Our target was a DUF2147 domain-containing protein from Lichenibacterium ramalinae, and our binder was a nanobody. Every structure and effect here came from comparing computed models, and none was measured.

Target: MPCPRSLISGLVLSTVWFGSCAAGTAGAEGVWTREDGAGSVRIARCGDALCGHIVWLRDAAGPGRMGDRVFYDMKASAADRWSGSAHNPEDGRDYAGTMVLAGDRLVTEGCALGGLVCKTVRFLRRP

Starting nanobody: QVQLQESGGGLVQAGGSLRLSCAASGNSDDIDSMGWYRQAPGKEREFVAAIRVLSPPKYADSVKGRFTISRDNAKNTVYLQMNSLKPEDTAVYYCASLSLKYWGQGTQVTVSS

Here is the predicted structure of the unmutated complex.
């Protein structure tokens, strides 16, 4: 989280250095399993955004396939929030997608038709 | 499988209030976002209100400011608080998932002048 910062006041000619350190926080990158157990996605950087691809499916005969891109153009809109596009293999549609990170949970919402048609998918981080 | 059960409809005088409830049973991610729709006699079903997970609630212009959608996640129940009711609000009210996959059977709201 925040690092201590040293402030050095005033002898002779002082330079105040604000050290930065990268706090190790879990981001949205990683492997995420749907809470209903139907499948898992890997979320990773794709350029300046995040993408998500299927890496496991409970039902190999279902509508999704291994490697399918199901999130794309997901750009940060706040500290724990991304917006972009989602593709749903079940209905073949693209949605305006939002994802929010809350601890080890990732909540996603895809909406179409001006927000009148929406689906929510909840994931848990895979250890 | 999900079942949706509406309650709270009835007869009320214009200017009055009613609170509709929609209790959901069963397991599905499809009930995380829910909405209310209504159908008056001789008219097509129309959108009333939606409660979404990551987006603000949405309302039809005709009910904005008078109706409020809310939910109690512990009870798996969505509510529609309807204030300042008008005869034009007379309809059968349905709750539904926003995936449009699951619908309740409807509850009658009648607003007398």
């Amino acid at each position: 989280m925040p690092c201590p910062r040293s402030l050095i006041s005033g002898l002779v000619l002082s330079t105040v250095w604000f050290g930065s350190c990268a706090a190790g926080t879990a981001g949205a990158e990683g492997v995420w399993t749907r809470e209903d157990g139907a499948g898992s996605v890997r979320i990773a950087r794709c350029g300046d955004a995040l993408c998500g691809h299927i890496v496991w499916l409970r039902d190999a005969a279902g509508p999704g396939r291994m490697g399918d891109r199901v999130f794309y153009d997901m750009k940060a809109s706040a500290a724990d929030r991304w917006s972009g596009s989602a593709h749903n293999p079940e209905d073949g549609r693209d949605y305006a997608g939002t994802m929010v990170l809350a601890g080890d949970r990732l909540v996603t919402e895809g909406c179409a038709l001006g927000g009148l048609v929406c689906k929510t998918v909840r994931f848990l981080r895979r250890p | 499988q999900v079942q949706l059960q509406e309650s709270g409809g009835g007869l009320v005088q214009a200017g009055g209030s009613l609170r509709l409830s929609c209790a959901a049973s069963g397991n599905s991610d499809d009930i995380d976002s829910m909405g209310w729709y209504r159908q008056a006699p001789g008219k097509e079903r129309e959108f009333v209100a939606a409660i979404r997970v990551l987006s603000p609630p949405k309302y039809a212009d005709s009910v904005k400011g008078r109706f409020t959608i809310s939910r109690d996640n512990a009870k798996n129940t969505v509510y529609l608080q309807m204030n300042s009711l008008k005869p034009e609000d007379t309809a059968v009210y349905y709750c539904a998932s926003l995936s449009l996959k699951y619908w309740g059977q409807g509850t009658q709201v009648t607003v007398s002048s």

Numbering runs sequentially along each chain. The starting nanobody sat mostly against the target's strands. In CDR1, D32 formed a salt bridge with target R122, and S33 hydrogen-bonded to target E109 and T120. In CDR2, L54 rested on a patch including target V100 and V107, while S55 also bonded to E109. CDR3's L98 and S99 paired backbone to backbone with target C118, and framework F47 lay against target L116.

## Design 1

Applied to the start, our first template, L54→T with S99→W was predicted to disfavor binding. Tryptophan added packing around target Y95, V117 and K119, but the shorter threonine, despite a new hydrogen bond to E109, lost target M99, V107 and T108. Binder S55 also let go of E109. The thinner hydrophobic contact may have outweighed the gains.

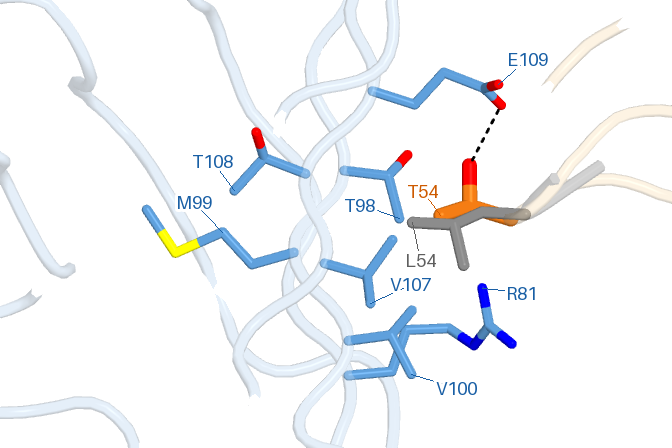
L54→T near target V100, V107 and E109, with the old side chain gray, the new one orange and target residues blue. Throughout, dashed lines are the polar contacts of just the one model drawn; only those that persist from model to model count as bonds in the text.

## Design 2

For S28→R with V53→L, the predicted effect on binding was favorable. Serine had no steady contact, whereas arginine formed a salt bridge with target E35 and lay against R122, despite their like charges. Leucine kept valine's contacts with target E109 and T120, and binder D29 gained a salt bridge to R122. The added charge pairs plausibly helped, though neither swap was isolated. This became the template.

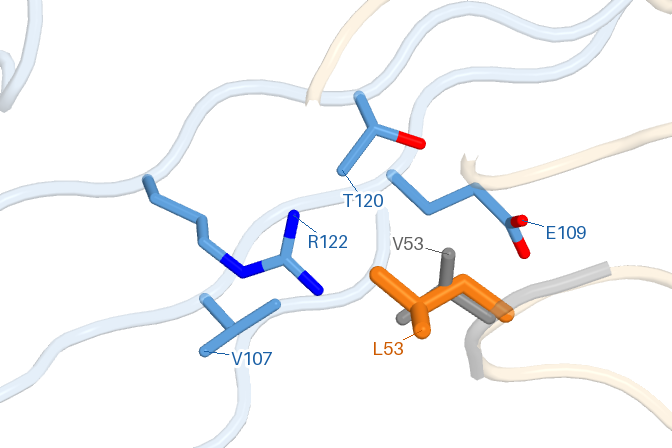
V53→L near target V107, E109, T120 and R122.

## Design 3

With S33→N and S55→R built in, the target was expected to find the nanobody a looser partner. Both serines had hydrogen-bonded to target E109. Asparagine bonded to T120 instead, and arginine merely rested against E109 and C111. Small hydroxyls apparently suited that glutamate better.

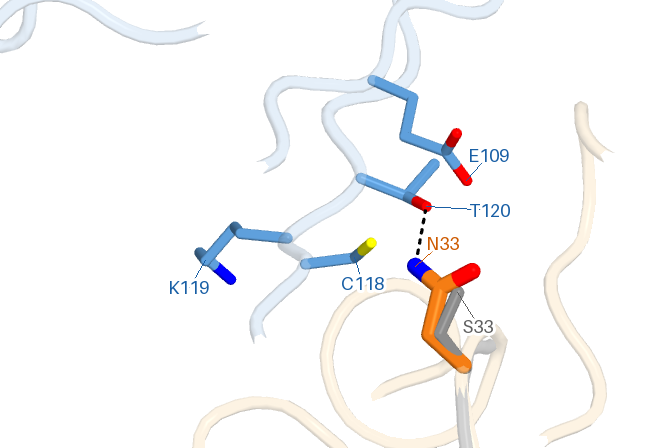
S33→N near target E109, C118 and T120.

## Design 4

On the template, D29→Y with S33→R was predicted to disfavor binding strongly. The model found no reliable pose, so the new contacts were unknown. The swaps removed an acid paired with target R122 and a hydroxyl bonded to E109, and either loss, or the added bulk, could have mattered.

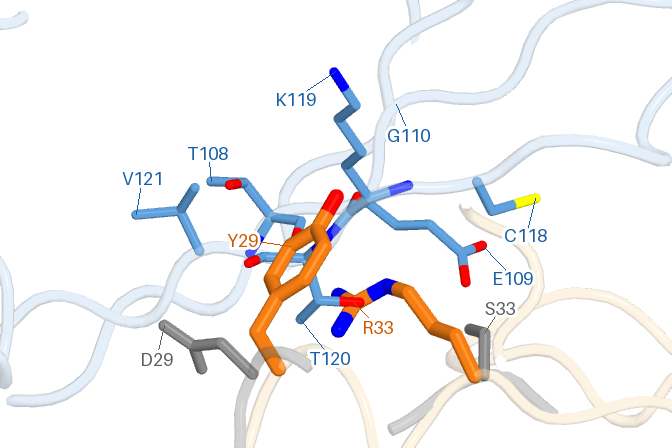
D29→Y and S33→R, laid onto the earlier pose, near target E109 and T120.

## Design 5

The computed effect of K58→Q with L98→F on binding was strongly unfavorable. Glutamine traded lysine's contact with target L116 for a hydrogen bond to the G114 backbone. Phenylalanine spread across target L116 through K119 but lost leucine's backbone bond to C118. Perhaps the ring pushed the paired backbones apart.

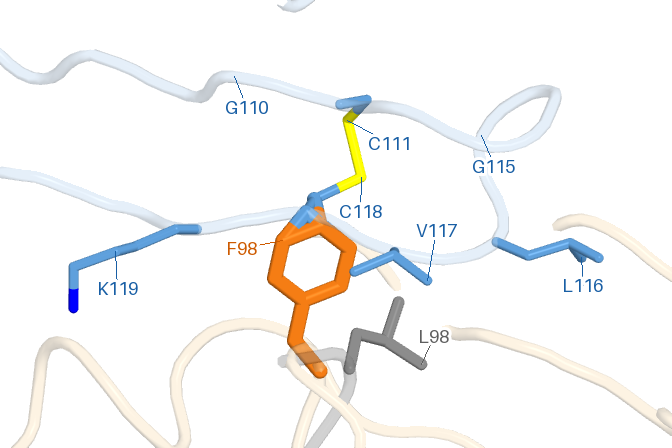
L98→F near target L116, V117, C118 and K119.

## Design 6

Given R28→D and I31→L, the nanobody was predicted to be an essentially unchanged partner. Position 31 had no steady contact either way. Aspartate gave up arginine's contacts with target E35 and R122, suggesting that the E35 salt bridge was worth less than it looked.

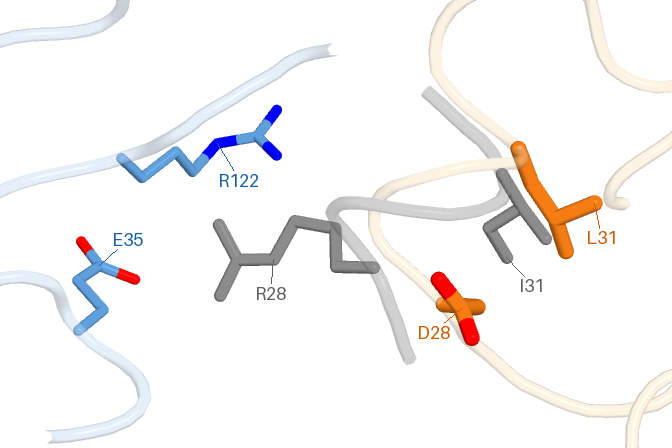
R28→D and I31→L, with target E35 and R122.

## Design 7

Applied together, S33→P and S55→D were predicted to disfavor binding heavily. Both hydroxyls that had bonded to target E109 were gone, and no dependable pose emerged. Proline cannot donate a hydrogen bond, and aspartate might have repelled the glutamate.

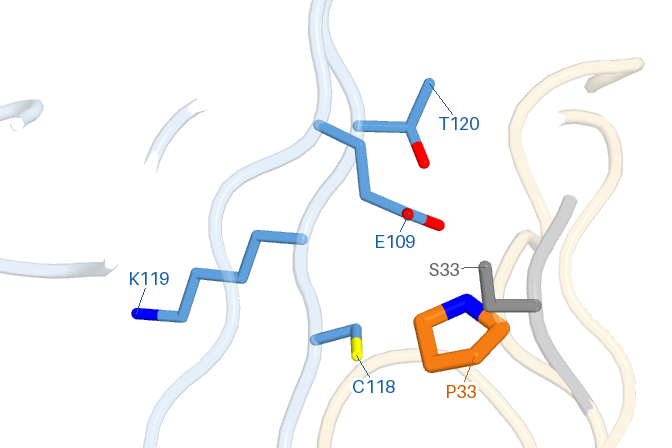
S33→P, laid onto the earlier pose, near target E109 and T120.

## Design 8

For S99→N, the modelled effect on binding was about nil. Asparagine kept serine's backbone bond with target C118, as tryptophan had, and binder Y37 gained a bond to the target's L116 backbone. A main-chain contact can survive quite different side chains, which probably explained the tolerance. The template kept serine.

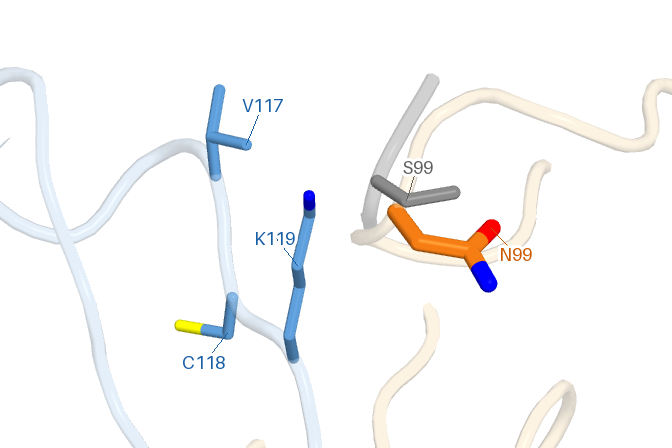
S99→N near target V117, C118 and K119.

## Design 9

With D29→L and S55→K, the target was expected to find a far looser partner. No pose could be trusted. Leucine could not replace aspartate's salt bridge to target R122, and lysine, though opposite in charge to E109, may have been too long for serine's place.

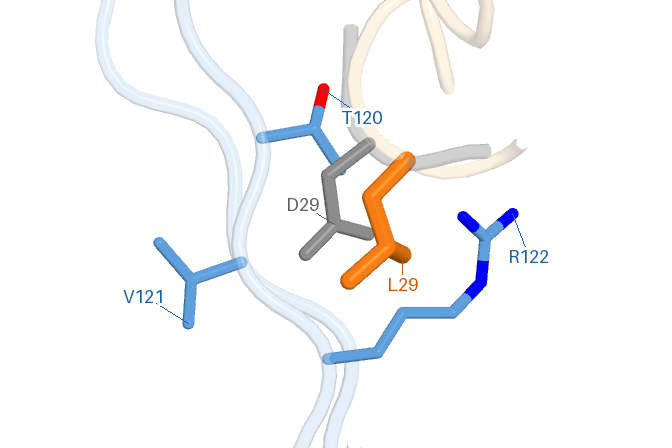
D29→L, laid onto the earlier pose, near target T120, V121 and R122.

## Design 10

On its own, R52→Y was predicted to disfavor binding. Tyrosine kept arginine's bond to the target's G115 backbone and its packing on C118, and added contact with C111 and G115. However, binder L98 lost its hold on C118, backbone bond included, and K58 left target L116. The ring seemed to fit at its neighbors' expense.

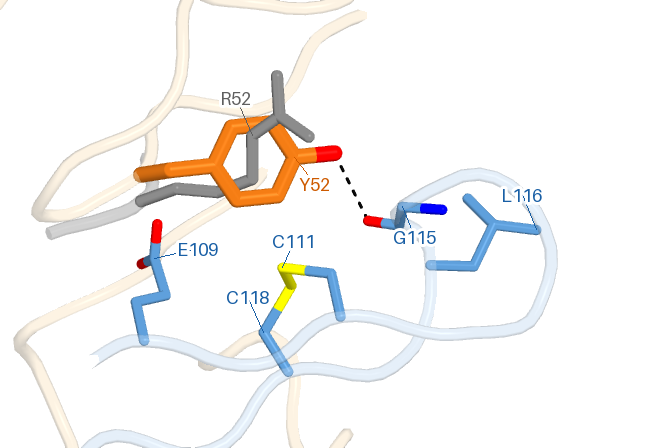
R52→Y near target C111, G115 and C118.

## Design 11

The computed effect of R28→S with L100→G on binding was roughly null. Serine dropped the contacts with target E35 and R122, and glycine removed a leucine that had only grazed V117. Neither long side chain appeared essential.

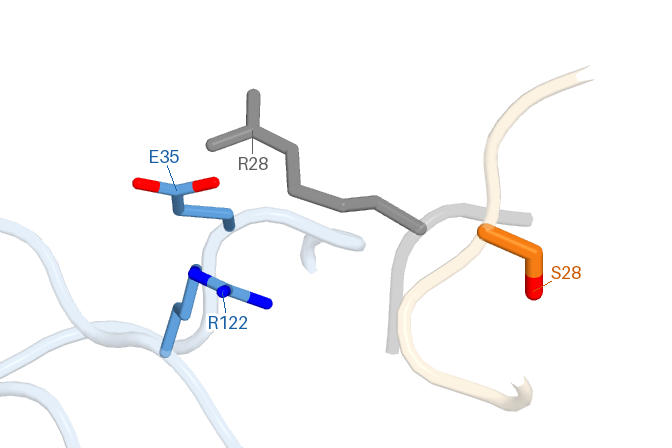
R28→S, with target E35 and R122.

## Design 12

With R28→T alone, the nanobody was predicted to be a looser partner. Threonine lost arginine's contacts with target E35 and R122. Yet aspartate and serine had lost them without a net cost, albeit alongside second swaps, so the contacts did not explain this result.

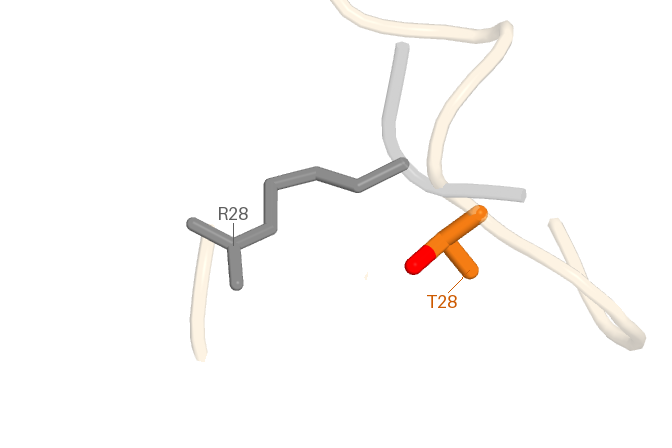
R28→T, with the old binder laid onto the new pose and no target residue close enough to draw.

## Design 13

Applied to the template, K58→T with S99→V was predicted to disfavor binding sharply. Lysine had lain against target L116, and serine's backbone had paired with C118. Both replacements branch near the main chain, which might have strained the fit, but without a credible pose the cause stayed open.

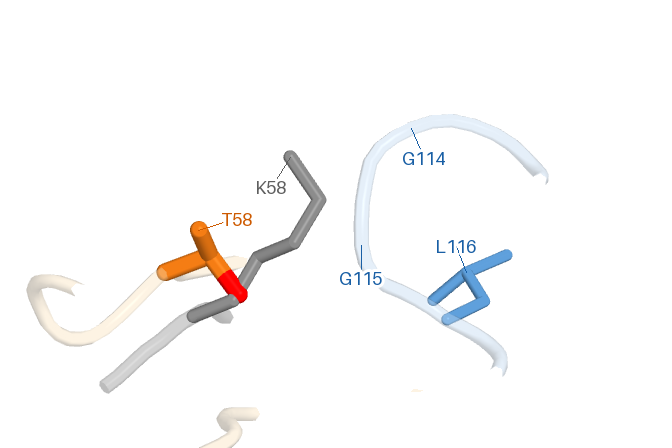
K58→T near target G114, G115 and L116.

## Design 14

For D32→A, the predicted effect on binding was favorable. Alanine kept the packing on target T120 and gave up the salt bridge to R122. Binder D29 already paired with that arginine, so a second acid may have cost more in lost water contacts and repulsion than it returned. This became the template.

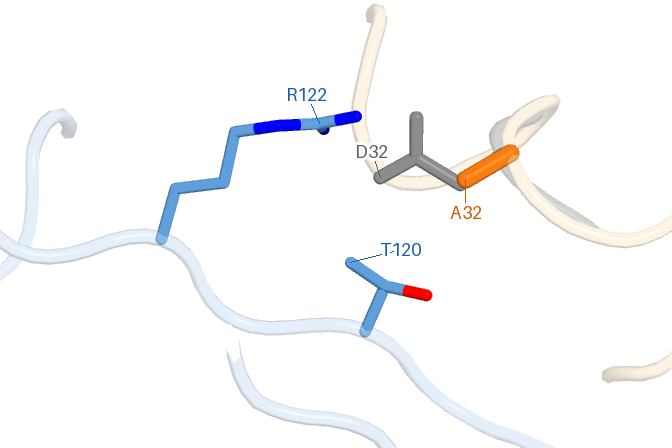
D32→A near target T120 and R122.

## Design 15

Carrying S33→V and L54→V, the nanobody was expected to be a much looser partner. The model could not place it with confidence. Valine lacked serine's hydroxyl for target E109, and at position 54 it probably fell short of the V100 and V107 patch that leucine had covered.

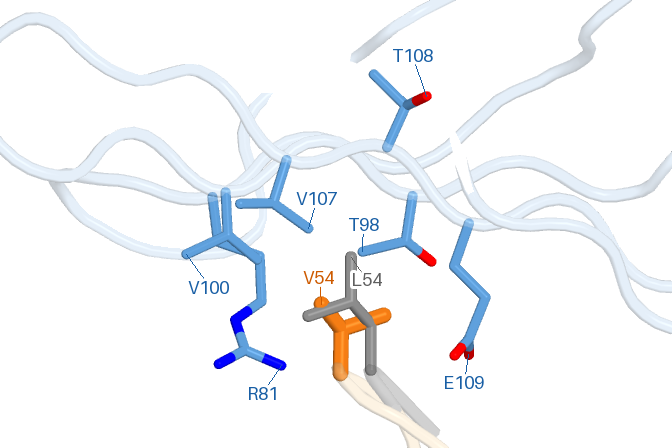
L54→V near target T98, V100, V107 and E109.

## Design 16

Together, M34→L and K58→L were predicted to favor binding. Position 34 made no steady target contact before or after. At 58, leucine rested on target G115, replacing lysine's bond to the G114 backbone and its packing on L116, while binder L53 lost touch with T120. A nonpolar side chain may have suited that loop, or L34 may have helped from within the fold. Both swaps were kept.

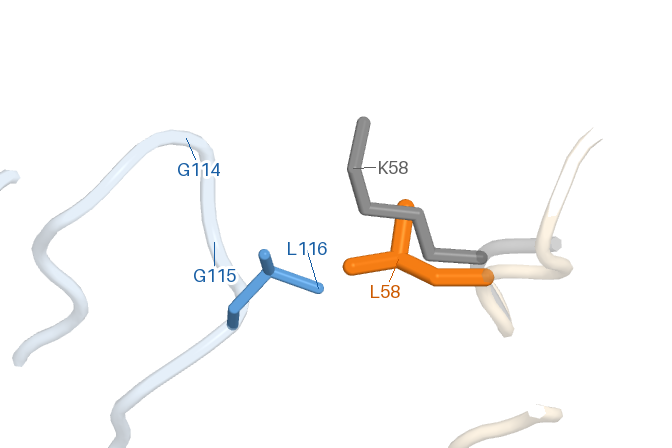
K58→L near target G114, G115 and L116.

## What the predictions favored

That last design was the best overall, carrying S28→R, D32→A, M34→L, V53→L and K58→L. Its modelled interface was confident, and its predicted binding far better than the start's.

Final nanobody: QVQLQESGGGLVQAGGSLRLSCAASGNRDDIASLGWYRQAPGKEREFVAAIRLLSPPLYADSVKGRFTISRDNAKNTVYLQMNSLKPEDTAVYYCASLSLKYWGQGTQVTVSS

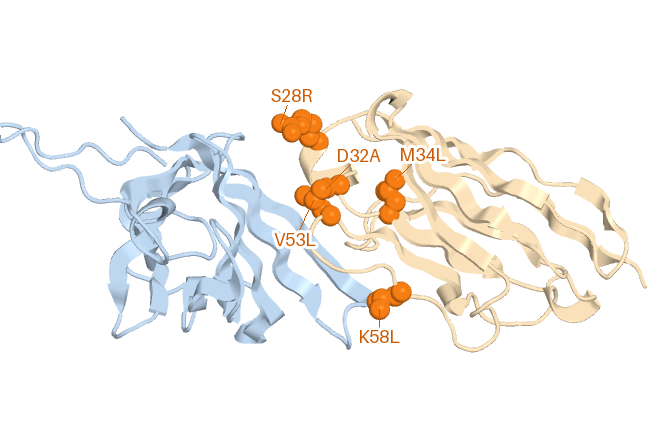
The whole final complex, with the target pale blue, the binder pale orange and side chains that differ from the start as orange spheres.

The predictions favored small hydroxyls at binder positions 33 and 55 for target E109, leucine at 54 over V100 and V107, and aspartate at 29 for R122. Every design replacing one of these fared worse, though always with two swaps at once. They also favored backbone pairing of binder L98 and S99 with target C118, supported by R52.

Alanine beat a second acid at binder position 32, and leucine at 58 succeeded in combination with L34. Positions 28 and 99 were more forgiving, though not to every side chain. The changes to avoid, on these models, were replacing either serine at E109, shortening L54, removing the charge at 29, and putting aromatic rings at 52 or 98, where extra packing came with a lost backbone bond to target C118.